Exploring a nanobody's interface with cytidine deaminase

An aspartate stands out from the first turn of a helix near the amino terminus of cytidine deaminase, our target. That helix, a nearby strand and their adjoining loops form the site the nanobody faces. Every structure and binding effect described here is computed, and none is measured.

Target sequence: MATTDLIELAIETSKQAYVPYSHFPVGAVLVAKDGNIYTGVNIENASYPLTNCGERTAIFKAVSEGQREFSELIVYGQTEKPISPCGACRQVMVEFFEQDLKVTLVAKDKSTVEMTVGELLPYSFTDLN

Starting nanobody: QVQLVESGGGLVQAGDSLRLACAASGITVRDYLIGWFRQAPGKEREYIARIDSKDGSPYYADSVKGRYTISRDNAKNTAYLQMNSLKPEDTANYYCAALEIRKDTNSGGYKMYWGQGTQVTVSS

Here is the predicted structure of the unmutated complex.
């Protein structure tokens, strides 16, 4: 299970979300294998296809800084059941993460579900040929 | 002023055990996520263990799982890393760190405090 401290960081992170349209803040905490921490929030756009999810914000920050190896991802949203990442975020996860990387999904009441990347997107699209 | 000071490193033989200590001042270790990291020459830093501030739950990287144990002694304000069955591949400078959750926007919601490191060398 993810550490309680990292879950609290995801909750605190979510308060920085830019969500004027949905009013639904999401906070993500990505831990690299070197121990660097990358936080992300959802950043909405009036043109919804341009919206960037909290998970992708954290991943793109880390990758743009040169990170390629990760140990875990925590995602928090104010949902009744542990938050479910959208399909686009799952596809981004399989691009950069090992199949067995732990993803901790956190609900409003702090209840959690832990899944691997492979469980989140089984039989994933990874080969253009 | 936050200080983390590692100690307990040294030269040991393969198969030996060693216990590292991380003595803290300026913070109370009970209140912080404490982690251990290592860096071998020419390699990237590796995150190897942490202990949760609230319930003391540990995490270990696969490279050390089953051989290393993280713990803390709140009365001594010190965290420990017990390293068993050491291998030459474990040779590295070992660092402890503490995670502070911050509410200010300029820090991204957190700050890390780092020790200066203690060298562990494992000969074959």
């Amino acid at each position: 299970m993810a550490t309680t401290d990292l879950i609290e960081l995801a909750i605190e992170t979510s308060k920085q979300a830019y969500v004027p349209y949905s009013h639904f803040p999401v906070g993500a905490v990505l831990v690299a294998k070197d121990g660097n921490i990358y936080t992300g929030v959802n950043i909405e756009n009036a043109s919804y296809p341009l919206t960037n999810c909290g998970e992708r914000t954290a991943i793109f920050k880390a990758v743009s800084e040169g990170q390629r190896e990760f140990s875990e991802l925590i995602v928090y949203g104010q949902t009744e059941k542990p938050i479910s990442p959208c399909g686009a975020c799952r596809q981004v996860m399989v691009e950069f993460f090992e199949q067995d990387l732990k993803v901790t999904l956190v609900a409003k009441d702090k209840s959690t579900v832990e899944m691997t990347v492979g469980e989140l997107l089984p039989y994933s699209f990874t080969d253009l040929n | 002023q936050v200080q983390l000071v590692e100690s307990g490193g040294g030269l040991v033989q393969a198969g030996d055990s060693l216990r590292l200590a991380c003595a803290a001042s300026g913070i109370t270790v009970r209140d912080y996520l404490i982690g251990w990291f290592r860096q071998a020459p020419g390699k990237e830093r590796e995150y190897i263990a942490r202990i949760d501030s609230k319930d003391g739950s540990p995490y270990y990287a696969d490279s050390v799982k089953g051989r290393y144990t993280i713990s803390r002694d709140n009365a001594k304000n010190t965290a420990y890393l017990q390293m068993n069955s050491l291998k030459p591949e474990d040779t590295a400078n070992y660092y402890c760190a503490a995670l502070e959750i911050r509410k200010d926007t300029n820090s991204g919601g957190y700050k890390m405090y780092w020790g200066q490191g203690t060298q562990v060398t494992v000969s074959s």

Numbering is sequential along each chain, with no antibody scheme. The binder's CDR2 loop meets that aspartate, target Asp5, while CDR3 lies along the helix and reaches the strand. Each variant edits the reference, meaning the best binder so far.

In the model, does changing arginine 50 to serine tighten or loosen the complex?

Prediction: It tightens it. In CDR2, Arg50 hydrogen-bonds to target Thr3 and forms a salt bridge with target Glu72, whereas serine has no lasting partner. Some framework contacts also disappear, so the contacts do not explain the gain. Ser50 is carried forward.

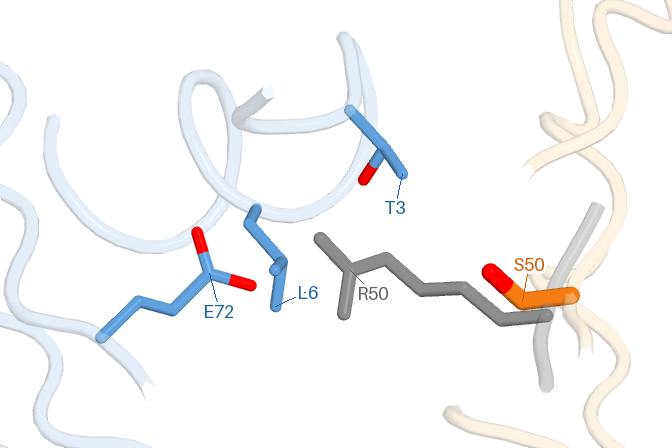
Arginine 50 (gray) to serine (orange), with target Thr3, Leu6 and Glu72 in blue. Only one of the repeated predictions is pictured each time, with dashes for its possible hydrogen bonds; a bond that most other predictions lack is treated as absent in the text.

True or false: changing aspartate 52 to asparagine, lysine 103 to arginine and tyrosine 110 to leucine would outperform the reference.

Prediction: False, it would fall far short, with no reliable placement on the target. In the reference, Asp52 hydrogen-bonds to target Thr4, Lys103 pairs with target Glu8, and Tyr110 rests on target Leu9, Ile37 and Thr39. Disturbing any of these could be responsible.

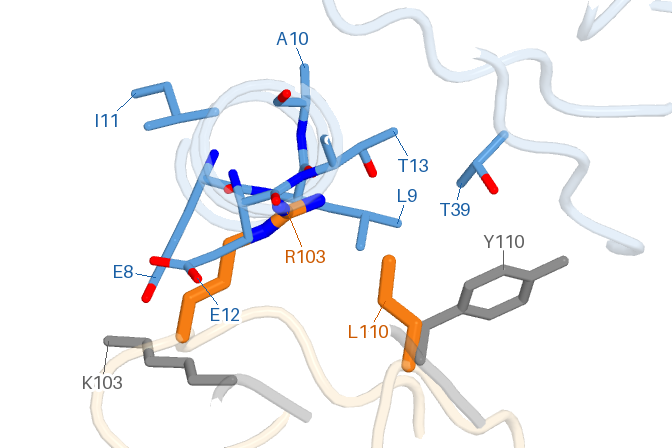
Lysine 103 to arginine and tyrosine 110 to leucine, laid onto the earlier pose near target Glu8, Leu9 and Glu12.

Compared with the reference, does changing aspartate 52 to glutamate improve binding?

Prediction: Yes, binding improves. This CDR2 residue keeps its hydrogen bonds to target Thr4 and now also presses against Thr3 beside it. The extra methylene may seat the carboxylate better at the start of the helix, despite the like charge of target Asp5. Glu52 joins the reference.

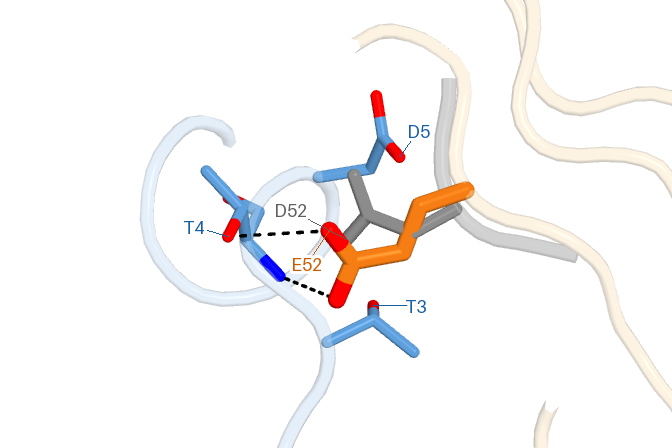
Aspartate 52 to glutamate, with target Thr3, Thr4 and Asp5.

Does the binder gain or lose affinity on changing leucine 33 to threonine, serine 53 to glycine and tyrosine 59 to tryptophan?

Prediction: It loses a great deal, and no dependable complex emerges. Leu33 in CDR1 lies against target Thr3, Asp5 and Leu6, Ser53 hydrogen-bonds to target Asp5, and Tyr59 covers target Met1 and Thr3. The effects of less hydrophobic surface, a missing hydroxyl and a larger ring cannot be separated here.

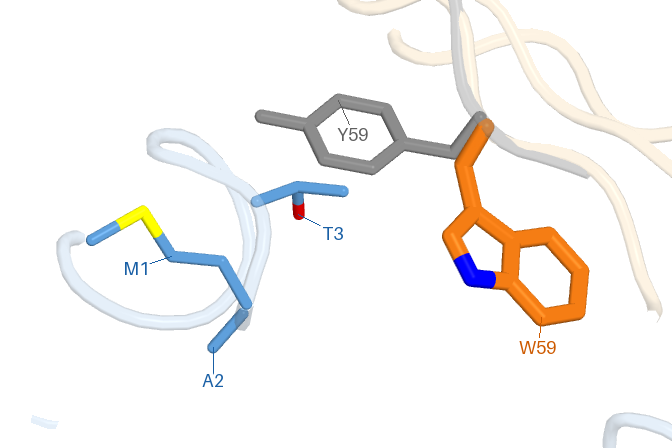
Tyrosine 59 to tryptophan, laid onto the earlier pose near target Met1, Ala2 and Thr3.

Would changing leucine 99 to aspartate make the binder better?

Prediction: Probably not; it looks far worse, and its position on the target becomes uncertain. Leu99 in CDR3 makes a hydrophobic contact with target Ile37. A carboxylate there would probably give up water without finding a polar partner in return.

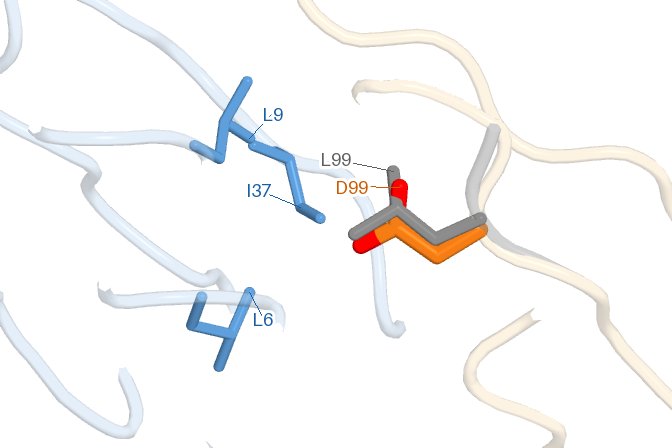
Leucine 99 to aspartate, laid onto the earlier pose near target Leu6, Leu9 and Ile37.

Does the modelled complex tighten or loosen on changing serine 53 to asparagine, tyrosine 59 to leucine and isoleucine 101 to phenylalanine?

Prediction: It loosens sharply, leaving no trustworthy structure. Ser53 and Tyr59 hold the target's amino-terminal end, while Ile101 in CDR3 fits against target Asp5, Glu8, Leu9 and Glu12. A ring may crowd that helix face, but either CDR2 edit could also contribute.

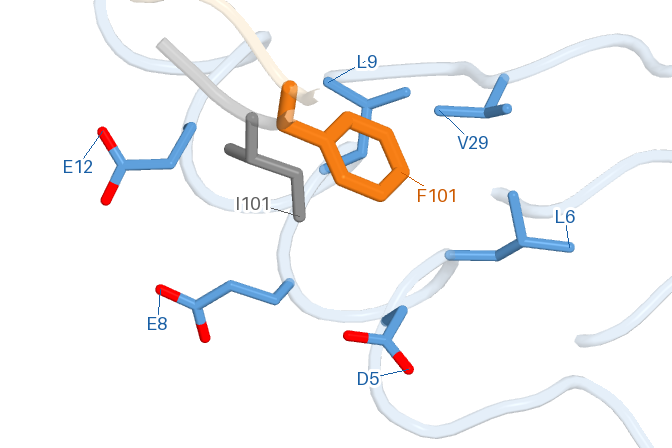
Isoleucine 101 to phenylalanine, laid onto the earlier pose near target Asp5, Glu8, Leu9 and Glu12.

True or false: the glutamate 52 to glutamine variant would outperform the reference.

Prediction: False, it would badly underperform. Glutamine keeps the contacts with target Thr3 and Thr4 and removes the like charge beside target Asp5, although binder Tyr59 slips off target Thr3 and binder Trp114 off target Gly35. Since the two side chains have similar shapes, charge is the likely cause. A helix's amino end carries a partial positive charge, which can favor a carboxylate over an amide.

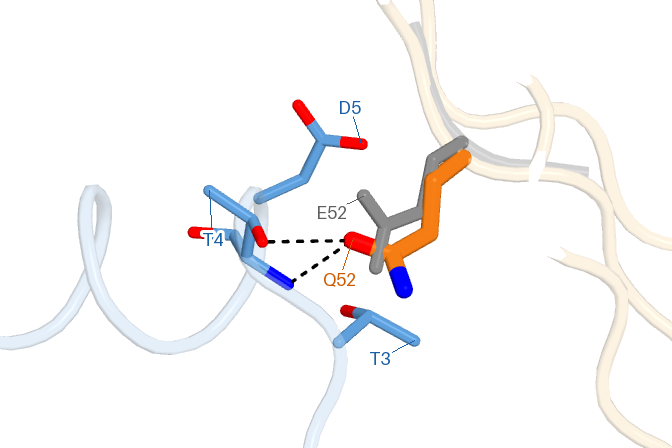
Glutamate 52 to glutamine, with target Thr3, Thr4 and Asp5.

Compared with the reference, does the serine 53 to alanine version bind better?

Prediction: No, binding declines steeply, and the model cannot settle on a complex. Ser53 hydrogen-bonds to target Asp5 through both backbone and side chain. Alanine removes only the hydroxyl, suggesting that this group is an important anchor.

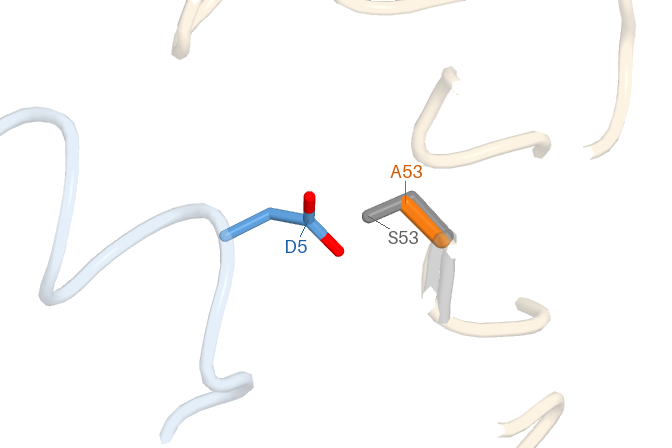
Serine 53 to alanine, laid onto the earlier pose beside target Asp5.

Is affinity gained or lost on changing arginine 102 to tyrosine, glycine 109 to proline and methionine 112 to glutamine?

Prediction: It is gained. Within CDR3, Arg102 has no steady partner, whereas Tyr102 rests on target Glu12. Met112 only grazes target Gly35 and Ile37, whereas Gln112 hydrogen-bonds to the backbone of both, as suits an amide beside a strand. Pro109 gives up glycine's faint contact with target Leu9 but may stiffen the loop. Meanwhile, binder Tyr110 gains a hydrogen bond to the backbone of target Glu12. No single edit can take the credit, and all three are carried forward.

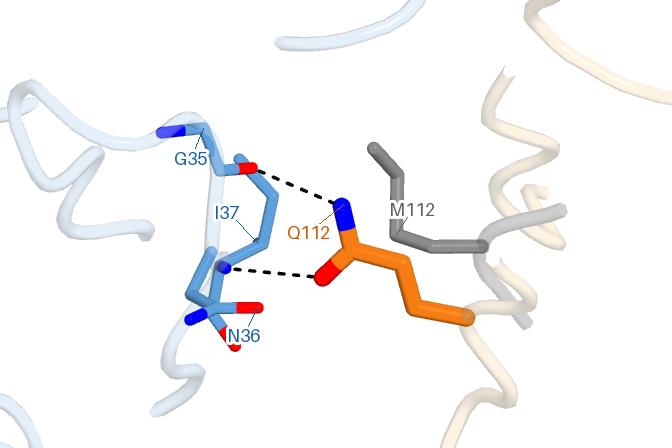
Methionine 112 to glutamine, with target Gly35, Asn36 and Ile37.

Would changing isoleucine 101 to tyrosine improve the binder?

Prediction: Probably not; it looks much worse and finds no convincing fit. Ile101 sits against target Asp5, Glu8 and Leu9. This result, like the earlier variant containing Phe101, is consistent with too little room for an aromatic ring.

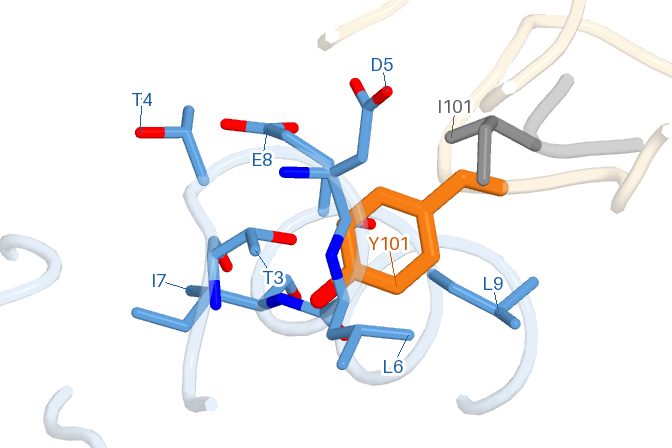
Isoleucine 101 to tyrosine, laid onto the earlier pose near target Asp5, Glu8 and Leu9.

In the model, does changing leucine 99 to phenylalanine, tyrosine 110 to serine and glutamine 112 to aspartate tighten or loosen the complex?

Prediction: It loosens it greatly, with no clear binding arrangement. Leu99 spans target Leu9 and Ile37, Tyr110 covers target Leu9, Glu12 and Thr13, and Gln112 bonds to the target strand. Phenylalanine adds bulk, serine removes a broad surface, and aspartate lacks the amide's hydrogen-bond donor. Any of these may matter.

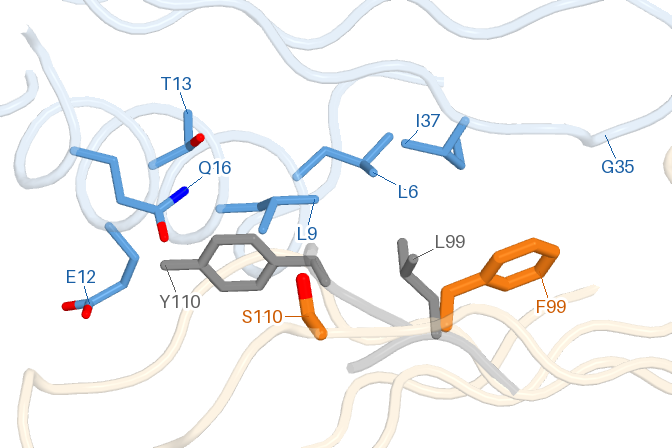
Tyrosine 110 to serine and leucine 99 to phenylalanine, laid onto the earlier pose near target Leu9, Glu12, Thr13 and Ile37.

True or false: changing glutamate 52 to methionine, asparagine 106 to glutamine and tyrosine 110 to leucine would beat the reference.

Prediction: False, it would do far worse, and its placement is unreliable. Asn106 in CDR3 merely brushes target Lys15 and Gln16. Losing the Glu52 charge at the helix start or the Tyr110 ring farther along therefore seems more consequential, though this variant isolates neither.

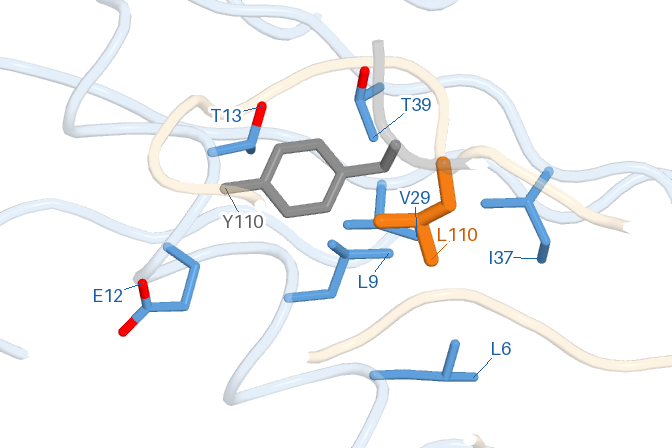
Tyrosine 110 to leucine, laid onto the earlier pose near target Leu9, Glu12 and Thr13.

Relative to the reference, does changing glutamate 52 to serine improve binding?

Prediction: No, binding drops greatly. Glu52 lies against target Thr3, Thr4 and Asp5 and bonds to the backbone of the latter two. Serine offers just a hydrogen bond to that aspartate. As with glutamine, removing a possible repulsion apparently fails to repay the loss of the carboxylate.

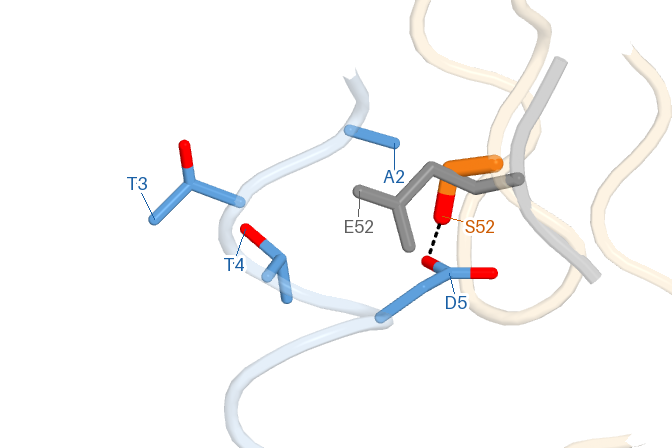
Glutamate 52 to serine, with target Ala2, Thr3, Thr4 and Asp5.

Does the leucine 33 to phenylalanine variant gain or lose affinity?

Prediction: Neither; affinity is roughly conserved. The ring keeps leucine's contact with target Asp5 and trades target Leu6 for Thr3, suggesting room for another hydrophobic shape. The reference keeps Leu33.

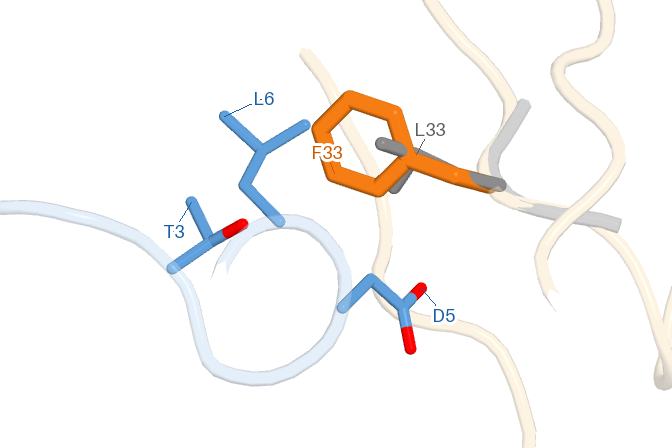
Leucine 33 to phenylalanine, with target Thr3, Asp5 and Leu6.

Would changing glutamate 52 to aspartate make the binder better?

Prediction: Probably not; it looks about the same, so Glu52 stays. Aspartate still touches target Asp5 but loses the backbone hydrogen bonds, hinting that charge matters more than those particular bonds. Glutamate's earlier advantage may depend on the surrounding sequence, since CDR3 now differs.

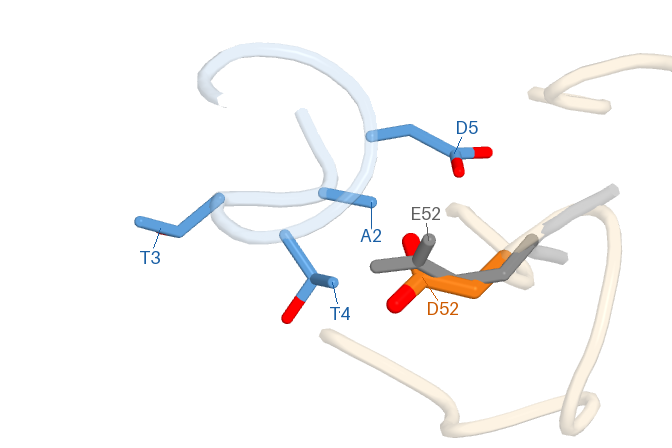
Glutamate 52 to aspartate, with target Ala2, Thr3, Thr4 and Asp5.

The best design overall carries Ser50, Glu52, Tyr102, Pro109 and Gln112. Its interface is modelled with confidence, and it is predicted to bind far better than the starting nanobody.

Final sequence: QVQLVESGGGLVQAGDSLRLACAASGITVRDYLIGWFRQAPGKEREYIASIESKDGSPYYADSVKGRYTISRDNAKNTAYLQMNSLKPEDTANYYCAALEIYKDTNSGPYKQYWGQGTQVTVSS

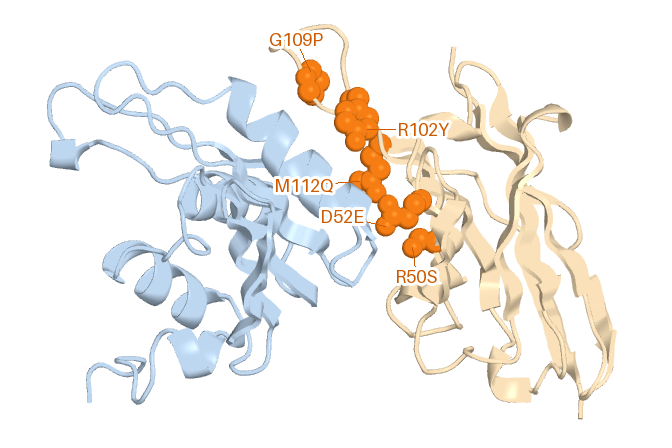
The final complex, with the target pale blue, the binder pale orange and the side chains that differ from the start as orange spheres.

At the start of the target helix, the predictions favor an acidic residue at binder position 52 and a serine at 53 to bond with target Asp5. They prefer serine to arginine at binder position 50 and accept leucine or phenylalanine at 33. Around target Leu9 and Ile37, they favor the binder's aliphatic Leu99 and Ile101. They also support an aromatic Tyr110 on the helix and a Gln112 amide facing the strand, together with Tyr102 and Pro109, although the evidence for these binder residues comes only from combined edits. The clearest things to avoid in the binder are a neutral side chain at 52, loss of the hydroxyl at 53, a carboxylate at 99 and an aromatic ring at 101.